# A minibinder against a halobacterial output domain

Let's begin with the surface the binder covered: an exposed strand near the target's N-terminus, together with the neighboring helices and the loop between them. The target was a Halobacterial output domain-containing protein from Pseudoalteromonas, and the binder had 90 residues. Every structure and outcome here was computed, and none was measured.

The target sequence: MEVRFEKTSIITLESLREPVLSEVSDALYALQAAPNIEALVSVLGDDVELVDDMHFNIAIKLNYQHVAACLKVELKNNEEVIVTLNSYD

The starting binder: MSKKKKLSAEEELRLLMEDFDEMLEAWNKGERIFPAGKHYPGMVYSRKFLKIYIKKLKKRAKTKKAKKLLKEFEKKVKEWDKSLDEEPNQ

In each round, a script swapped residues in the best design so far, which we'll call the template.

## The paired strands and the adjoining loop

Round one was G37S/P41H. The backbone of the binder's Gly37 hydrogen-bonded to target Gln32, while Pro41 bonded to target Ser25 and rested against Leu28, Tyr29 and Gln32. Once these swaps were made, the predicted interaction was badly undermined. Ser37 only grazed Gln32, and His41 bonded to it but lost Ser25 and Leu28. Glycine and proline have unusual backbone preferences, so the loop's shape may have suffered.

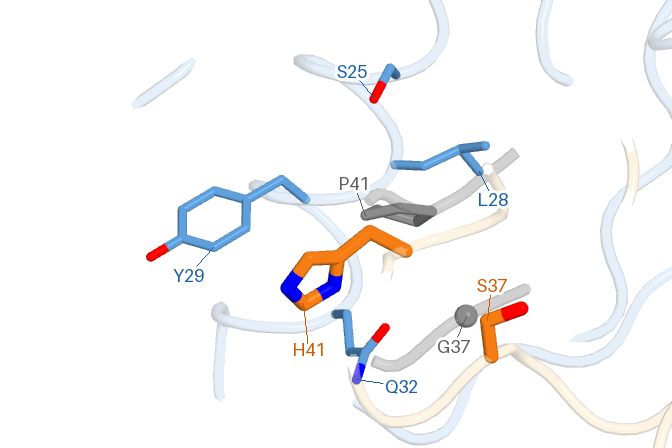
P41H and G37S near target Ser25, Leu28, Tyr29 and Gln32, with old side chains gray, new ones orange and target residues blue. Only one of the repeated predictions is pictured each time, with dashes for its possible hydrogen bonds; the text goes by what most predictions agree on, which may be fewer bonds.

Round two tried I33V/F34V/K38Y. On the binder's strand, Ile33 touched target Arg4, Glu6 and Ile82, and Phe34 paired its backbone with target Phe5 while covering Lys7 and Ile10. Loop residue Lys38 brushed target Tyr29 and Gln32. With these swaps applied, predicted binding went far down. The shorter valines lost Glu6 and Lys7, Tyr38 found no lasting partner, and the binder's Met43 came off the target, suggesting a broader loosening.

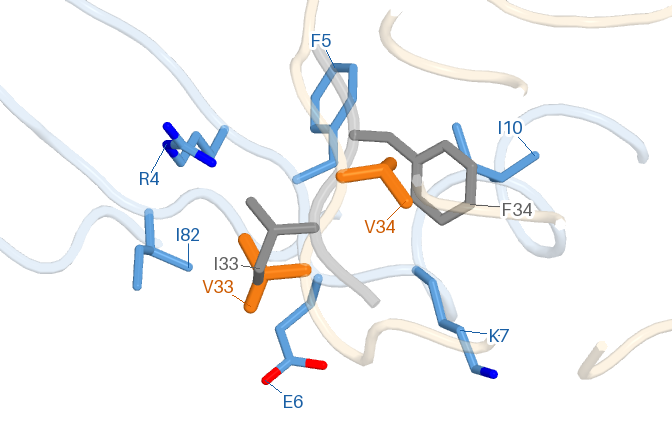
I33V and F34V beside target Arg4, Phe5, Glu6, Lys7, Ile10 and Ile82.

Next came A36V/G37P. The binder's Ala36 paired its backbone with target Val3 and nestled against Val3 and Phe5, while Gly37 bonded to Gln32. What the swaps produced was much weaker predicted binding. Yet those contacts survived, and Val36 even reached Gln32, so the contacts don't explain the loss.

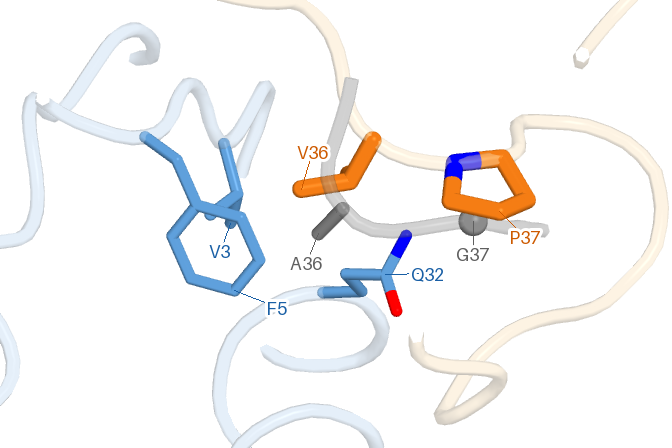
A36V and G37P with target Val3, Phe5 and Gln32.

Round four combined P35V/K38V/Y45K. The binder's Pro35 skimmed the target strand and Lys38 was peripheral, whereas Tyr45 lay on target Phe5, Ile10 and Leu13. The predicted effect on binding was strongly negative. No reliable placement emerged. Trading an aromatic ring for a charge on that hydrophobic patch was a plausible cause, though not an isolated one.

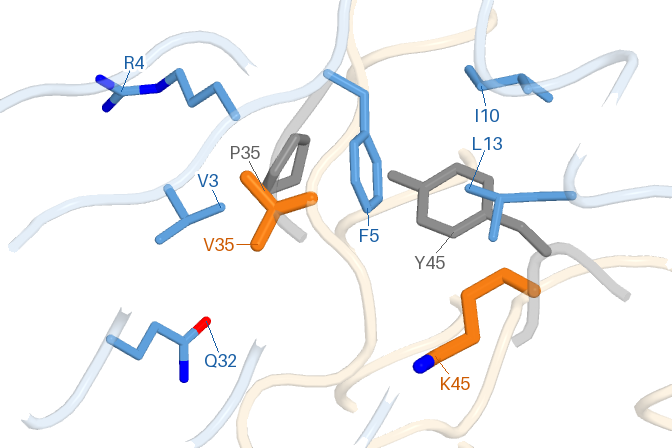
Y45K and P35V laid onto the earlier pose, near target Val3, Phe5, Ile10 and Leu13.

In round five, Y40Q/P41V replaced the binder's Tyr40, which just brushed target Ser25, and Pro41, seated on the same helix. Once they were made, the modelled interaction was severely weakened. Gln40 held no steady contact, and Val41 kept Leu28 and Gln32 but lost Tyr29 and the Ser25 bond. Proline's ring may have helped position that backbone.

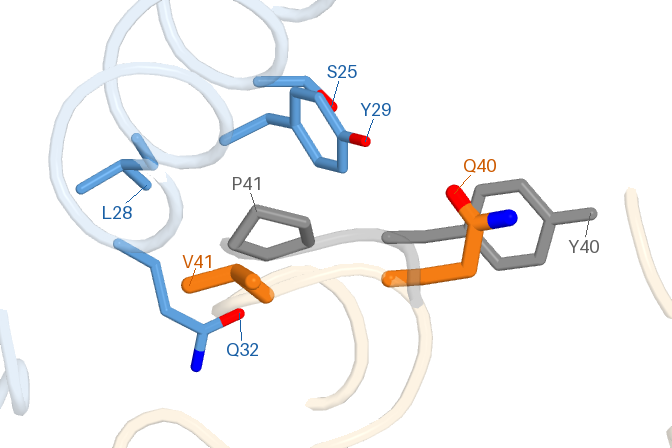
P41V and Y40Q facing target Ser25, Leu28, Tyr29 and Gln32.

Round six brought F34D/A36M/F49H. The binder's Phe34 and Ala36 paired with the target strand, and Phe49, in the second helix, touched target Leu21. With these applied, predicted binding went down. The binder shifted: Asp34 formed a salt bridge with target Arg4, Met36 reached Leu28 and Gln32, and His49 bonded to Glu18. But the backbone bonds to target Val3, Phe5 and, through binder Arg32, Lys7 were gone, probably outweighing those gains.

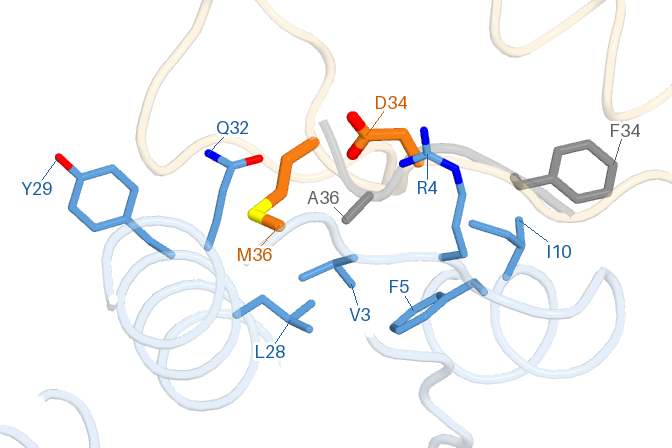
A36M and F34D near target Val3, Arg4, Phe5, Ile10, Leu28 and Gln32.

## From the strand to the target's helices

Round seven was I33Q/M43Y/S46N. The binder's Ile33 lay across target Arg4, Glu6 and Ile82. In the loop, Met43 touched target Leu21 and Ser25, and Ser46 touched Leu21 and bonded to the backbone of Leu16. What this produced was tighter predicted binding, and all three swaps entered the template. Gln33 made a backbone hydrogen bond with Arg4, Tyr43 kept methionine's partners, and Asn46 bonded to the backbone of Leu13, Glu14 and Leu16. An amide suits the exposed backbone at a helix end, although the credit belonged to the swaps together.

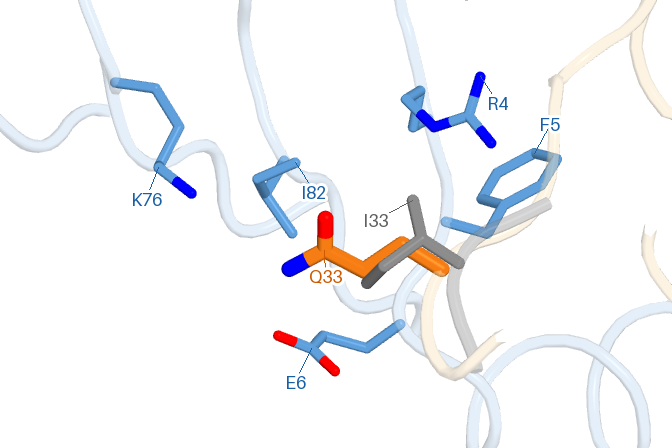
I33Q among target Arg4, Phe5, Glu6, Lys76 and Ile82.

Then came K3D/Q33D/P35I. The binder's Lys3 had no steady partner, Gln33 engaged target Arg4 and Ile82, and Pro35 skimmed the target strand. The computed effect on binding was sharply negative. The complex had no trustworthy arrangement. Perhaps Asp33 was repelled by target Glu6, or losing proline relaxed the strand.

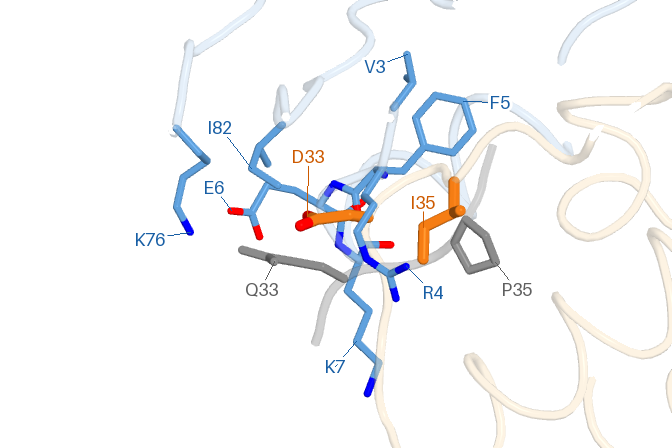
Q33D and P35I laid onto the earlier pose, beside target Val3 through Lys7, Lys76 and Ile82.

Round nine, K38A/H39Q, changed two binder loop residues that lightly touched target Tyr29, with Lys38 also brushing Gln32. Once these were made, the predicted interaction was greatly undermined. The binder could not be placed with confidence. Such slight contacts don't account for that, so these residues may have supported the loop's own shape.

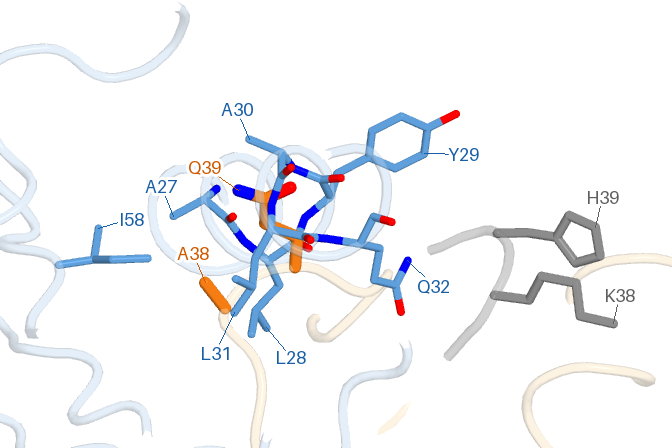
K38A and H39Q laid onto the earlier pose, near target Leu28, Tyr29 and Gln32.

Round ten applied G42Y/Y43L/N46L. The binder's Gly42 hovered by target Leu13, Leu21 and Leu28, Tyr43 covered Leu21 and Ser25, and Asn46 held the target backbone. With this set, predicted binding dropped steeply. Tyr42 made new contacts with Leu13, Ser25 and Leu28, but Leu43 disengaged and binder Pro41 lost Ser25 and Leu28, as though the added bulk had displaced the loop. Leucine at 46 had no side-chain group for hydrogen bonding.

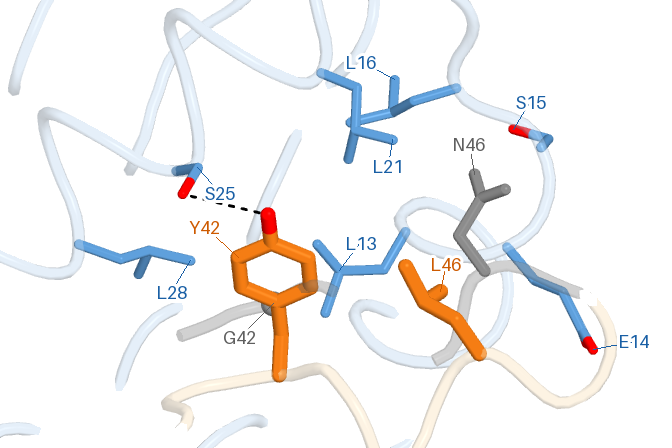
N46L and G42Y near target Leu13, Glu14, Leu16, Leu21, Ser25 and Leu28.

Round eleven, Q33I/A36G/N46S, restored two starting residues where Gln33 met target Arg4 and Ile82 and Asn46 gripped the target backbone. It also removed Ala36's methyl group from against target Val3 and Phe5. What it produced was weaker predicted binding. Ser46 kept only Leu16 as a hydrogen-bond partner, Gly36 retained its backbone pairing without the packing, and binder Gly37 lost Gln32. Any of these could have contributed.

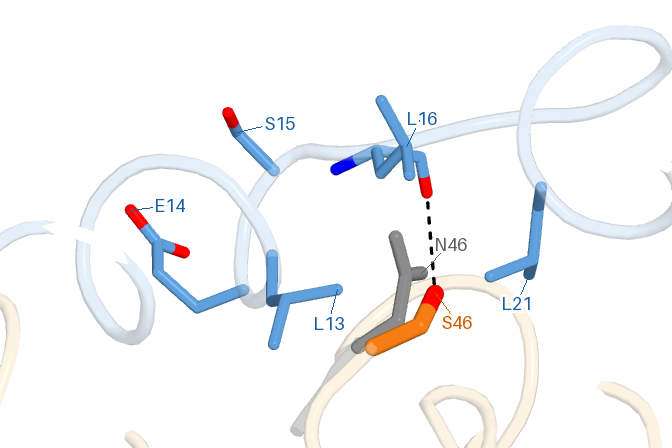
N46S beside target Leu13 through Leu16 and Leu21.

In round twelve, G42S/N46W replaced the binder's Gly42, close to the target's leucines, and Asn46, bonded to its backbone. The predicted effect on binding was heavily negative. No dependable pose was found. Both swaps added bulk where room was probably scarce, and tryptophan was unlikely to reproduce the amide's bonds.

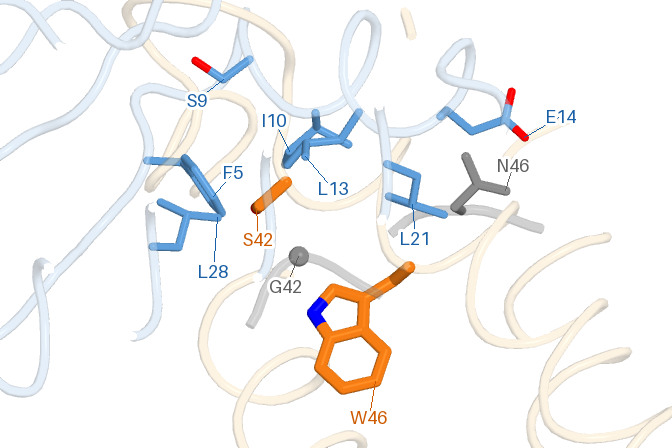
N46W and G42S laid onto the earlier pose, near target Leu13, Glu14, Leu21 and Leu28.

Round thirteen paired P41L/N46V, changing the proline on target Leu28, Tyr29 and Gln32 and the asparagine at the target's helix end. Once both were made, the modelled interaction was undermined. Leu41 preserved proline's contacts, including the Ser25 bond, whereas Val46 only touched Leu21. That pointed toward the missing hydrogen bonds at 46, though a less rigid loop could also have mattered.

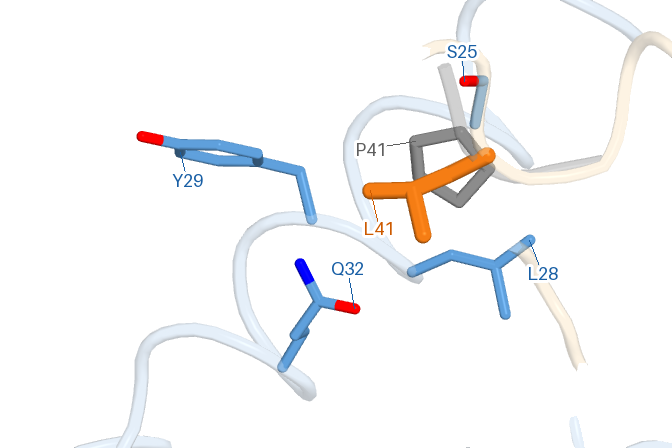
P41L against target Ser25, Leu28, Tyr29 and Gln32.

## The hydrophobic patch and its rim

Round fourteen was F34L/Y40H. The binder's Phe34 paired with target Phe5 and covered Lys7 and Ile10, while Tyr40 grazed Ser25. With these applied, predicted binding stayed about flat, and the template was unchanged. Leu34 lost Lys7 but kept the pairing and Ile10, and His40 still grazed Ser25. Elsewhere, binder Arg32 and Tyr43 gained polar contacts with target Glu6 and Glu18. Leucine apparently supplied enough hydrophobic surface in this setting.

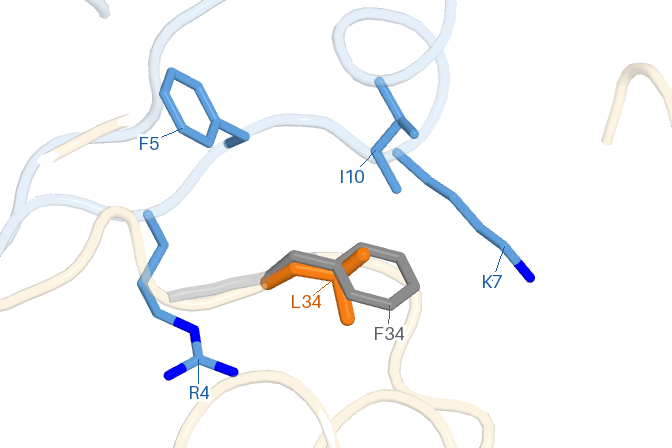
F34L with target Arg4, Phe5, Lys7 and Ile10.

Next was F34Y/P41E/Y45A. The binder's Phe34 and Tyr45 shared target Ile10, Tyr45 also covered Phe5 and Leu13, and Pro41 sat on Leu28 and Tyr29. What this combination produced was far weaker predicted binding. No convincing complex formed. Alanine probably left the hydrophobic patch uncovered, while glutamate brought charge to a largely nonpolar site.

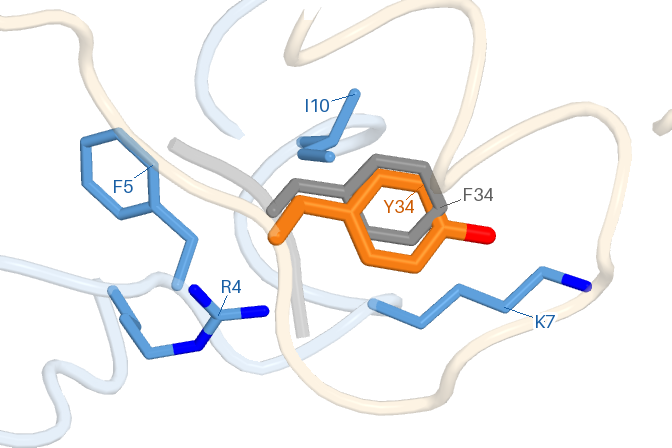
F34Y laid onto the earlier pose, beside target Arg4, Phe5, Lys7 and Ile10.

Round sixteen tried P41G/R47K. The binder's Pro41 leaned on the target helix, and Arg47, in the binder's second helix, held target Glu14 by a salt bridge and a backbone bond. The computed effect on binding was markedly negative. Lys47 kept both kinds of interaction, but Gly41 lost all steady contact, making it the likelier culprit. Binder Asp81 also ended up near the like-charged Glu14.

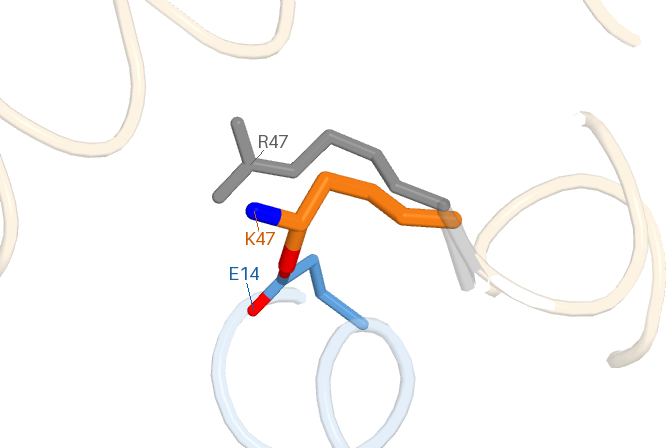
R47K next to target Glu14.

Round seventeen was K48P/N89F. Lys48, in the binder's second helix, sat near the similarly charged target Arg17, and Asn89, in its tail, brushed target Lys7 and Ile11. Once these were made, the predicted interaction was strengthened, and both swaps were kept. Pro48 only grazed Glu14, and Phe89 settled onto Lys7, Ile10 and Ile11. Binder Trp27 lost Ile10, while Gln33 gained a bond to Glu6. Relieved repulsion and added hydrophobic cover may both have helped.

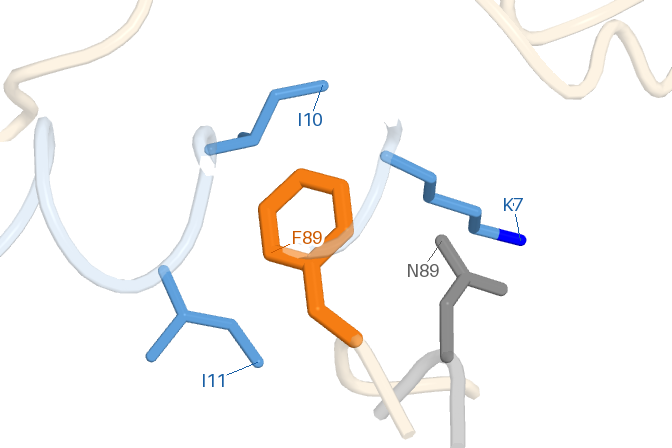
N89F beside target Lys7, Ile10 and Ile11.

## What this surface asks of a binder

The best design overall carried I33Q/M43Y/S46N/K48P/N89F. Its predicted binding was far better than the start's, with a confidently modelled interface.

The final sequence: MSKKKKLSAEEELRLLMEDFDEMLEAWNKGERQFPAGKHYPGYVYNRPFLKIYIKKLKKRAKTKKAKKLLKEFEKKVKEWDKSLDEEPFQ

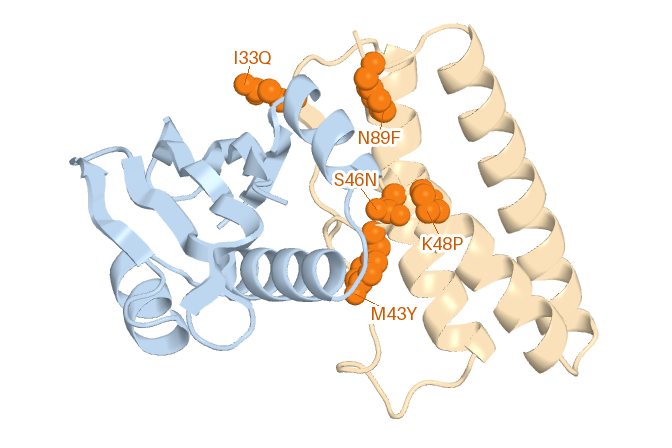
The final complex, with the target pale blue, the binder pale orange and side chains differing from the start as orange spheres.

So what did the predictions favor? Remembering that swaps always came in groups, they favored backbone pairing of binder positions 32, 34 and 36 with target Lys7, Phe5 and Val3, with glutamine at 33, phenylalanine or leucine at 34, and alanine at 36. They favored aromatic cover from Tyr45 and Phe89 around target Ile10, and from Tyr43 and Phe49 at Leu21. In the binder's loop they preferred glycine at 37 and 42, proline at 41, and asparagine at 46 to meet the target's exposed backbone. Just beyond, they favored a positive residue at 47 facing target Glu14, and an uncharged one at 48 near Arg17.

What they disfavored was charge on the hydrophobic patches, extra bulk at 36 or 42, hydrophobic side chains at 46, and new contacts bought at the expense of strand pairing. Even lightly touching residues such as Pro35, Lys38 and His39 seemed safer left alone.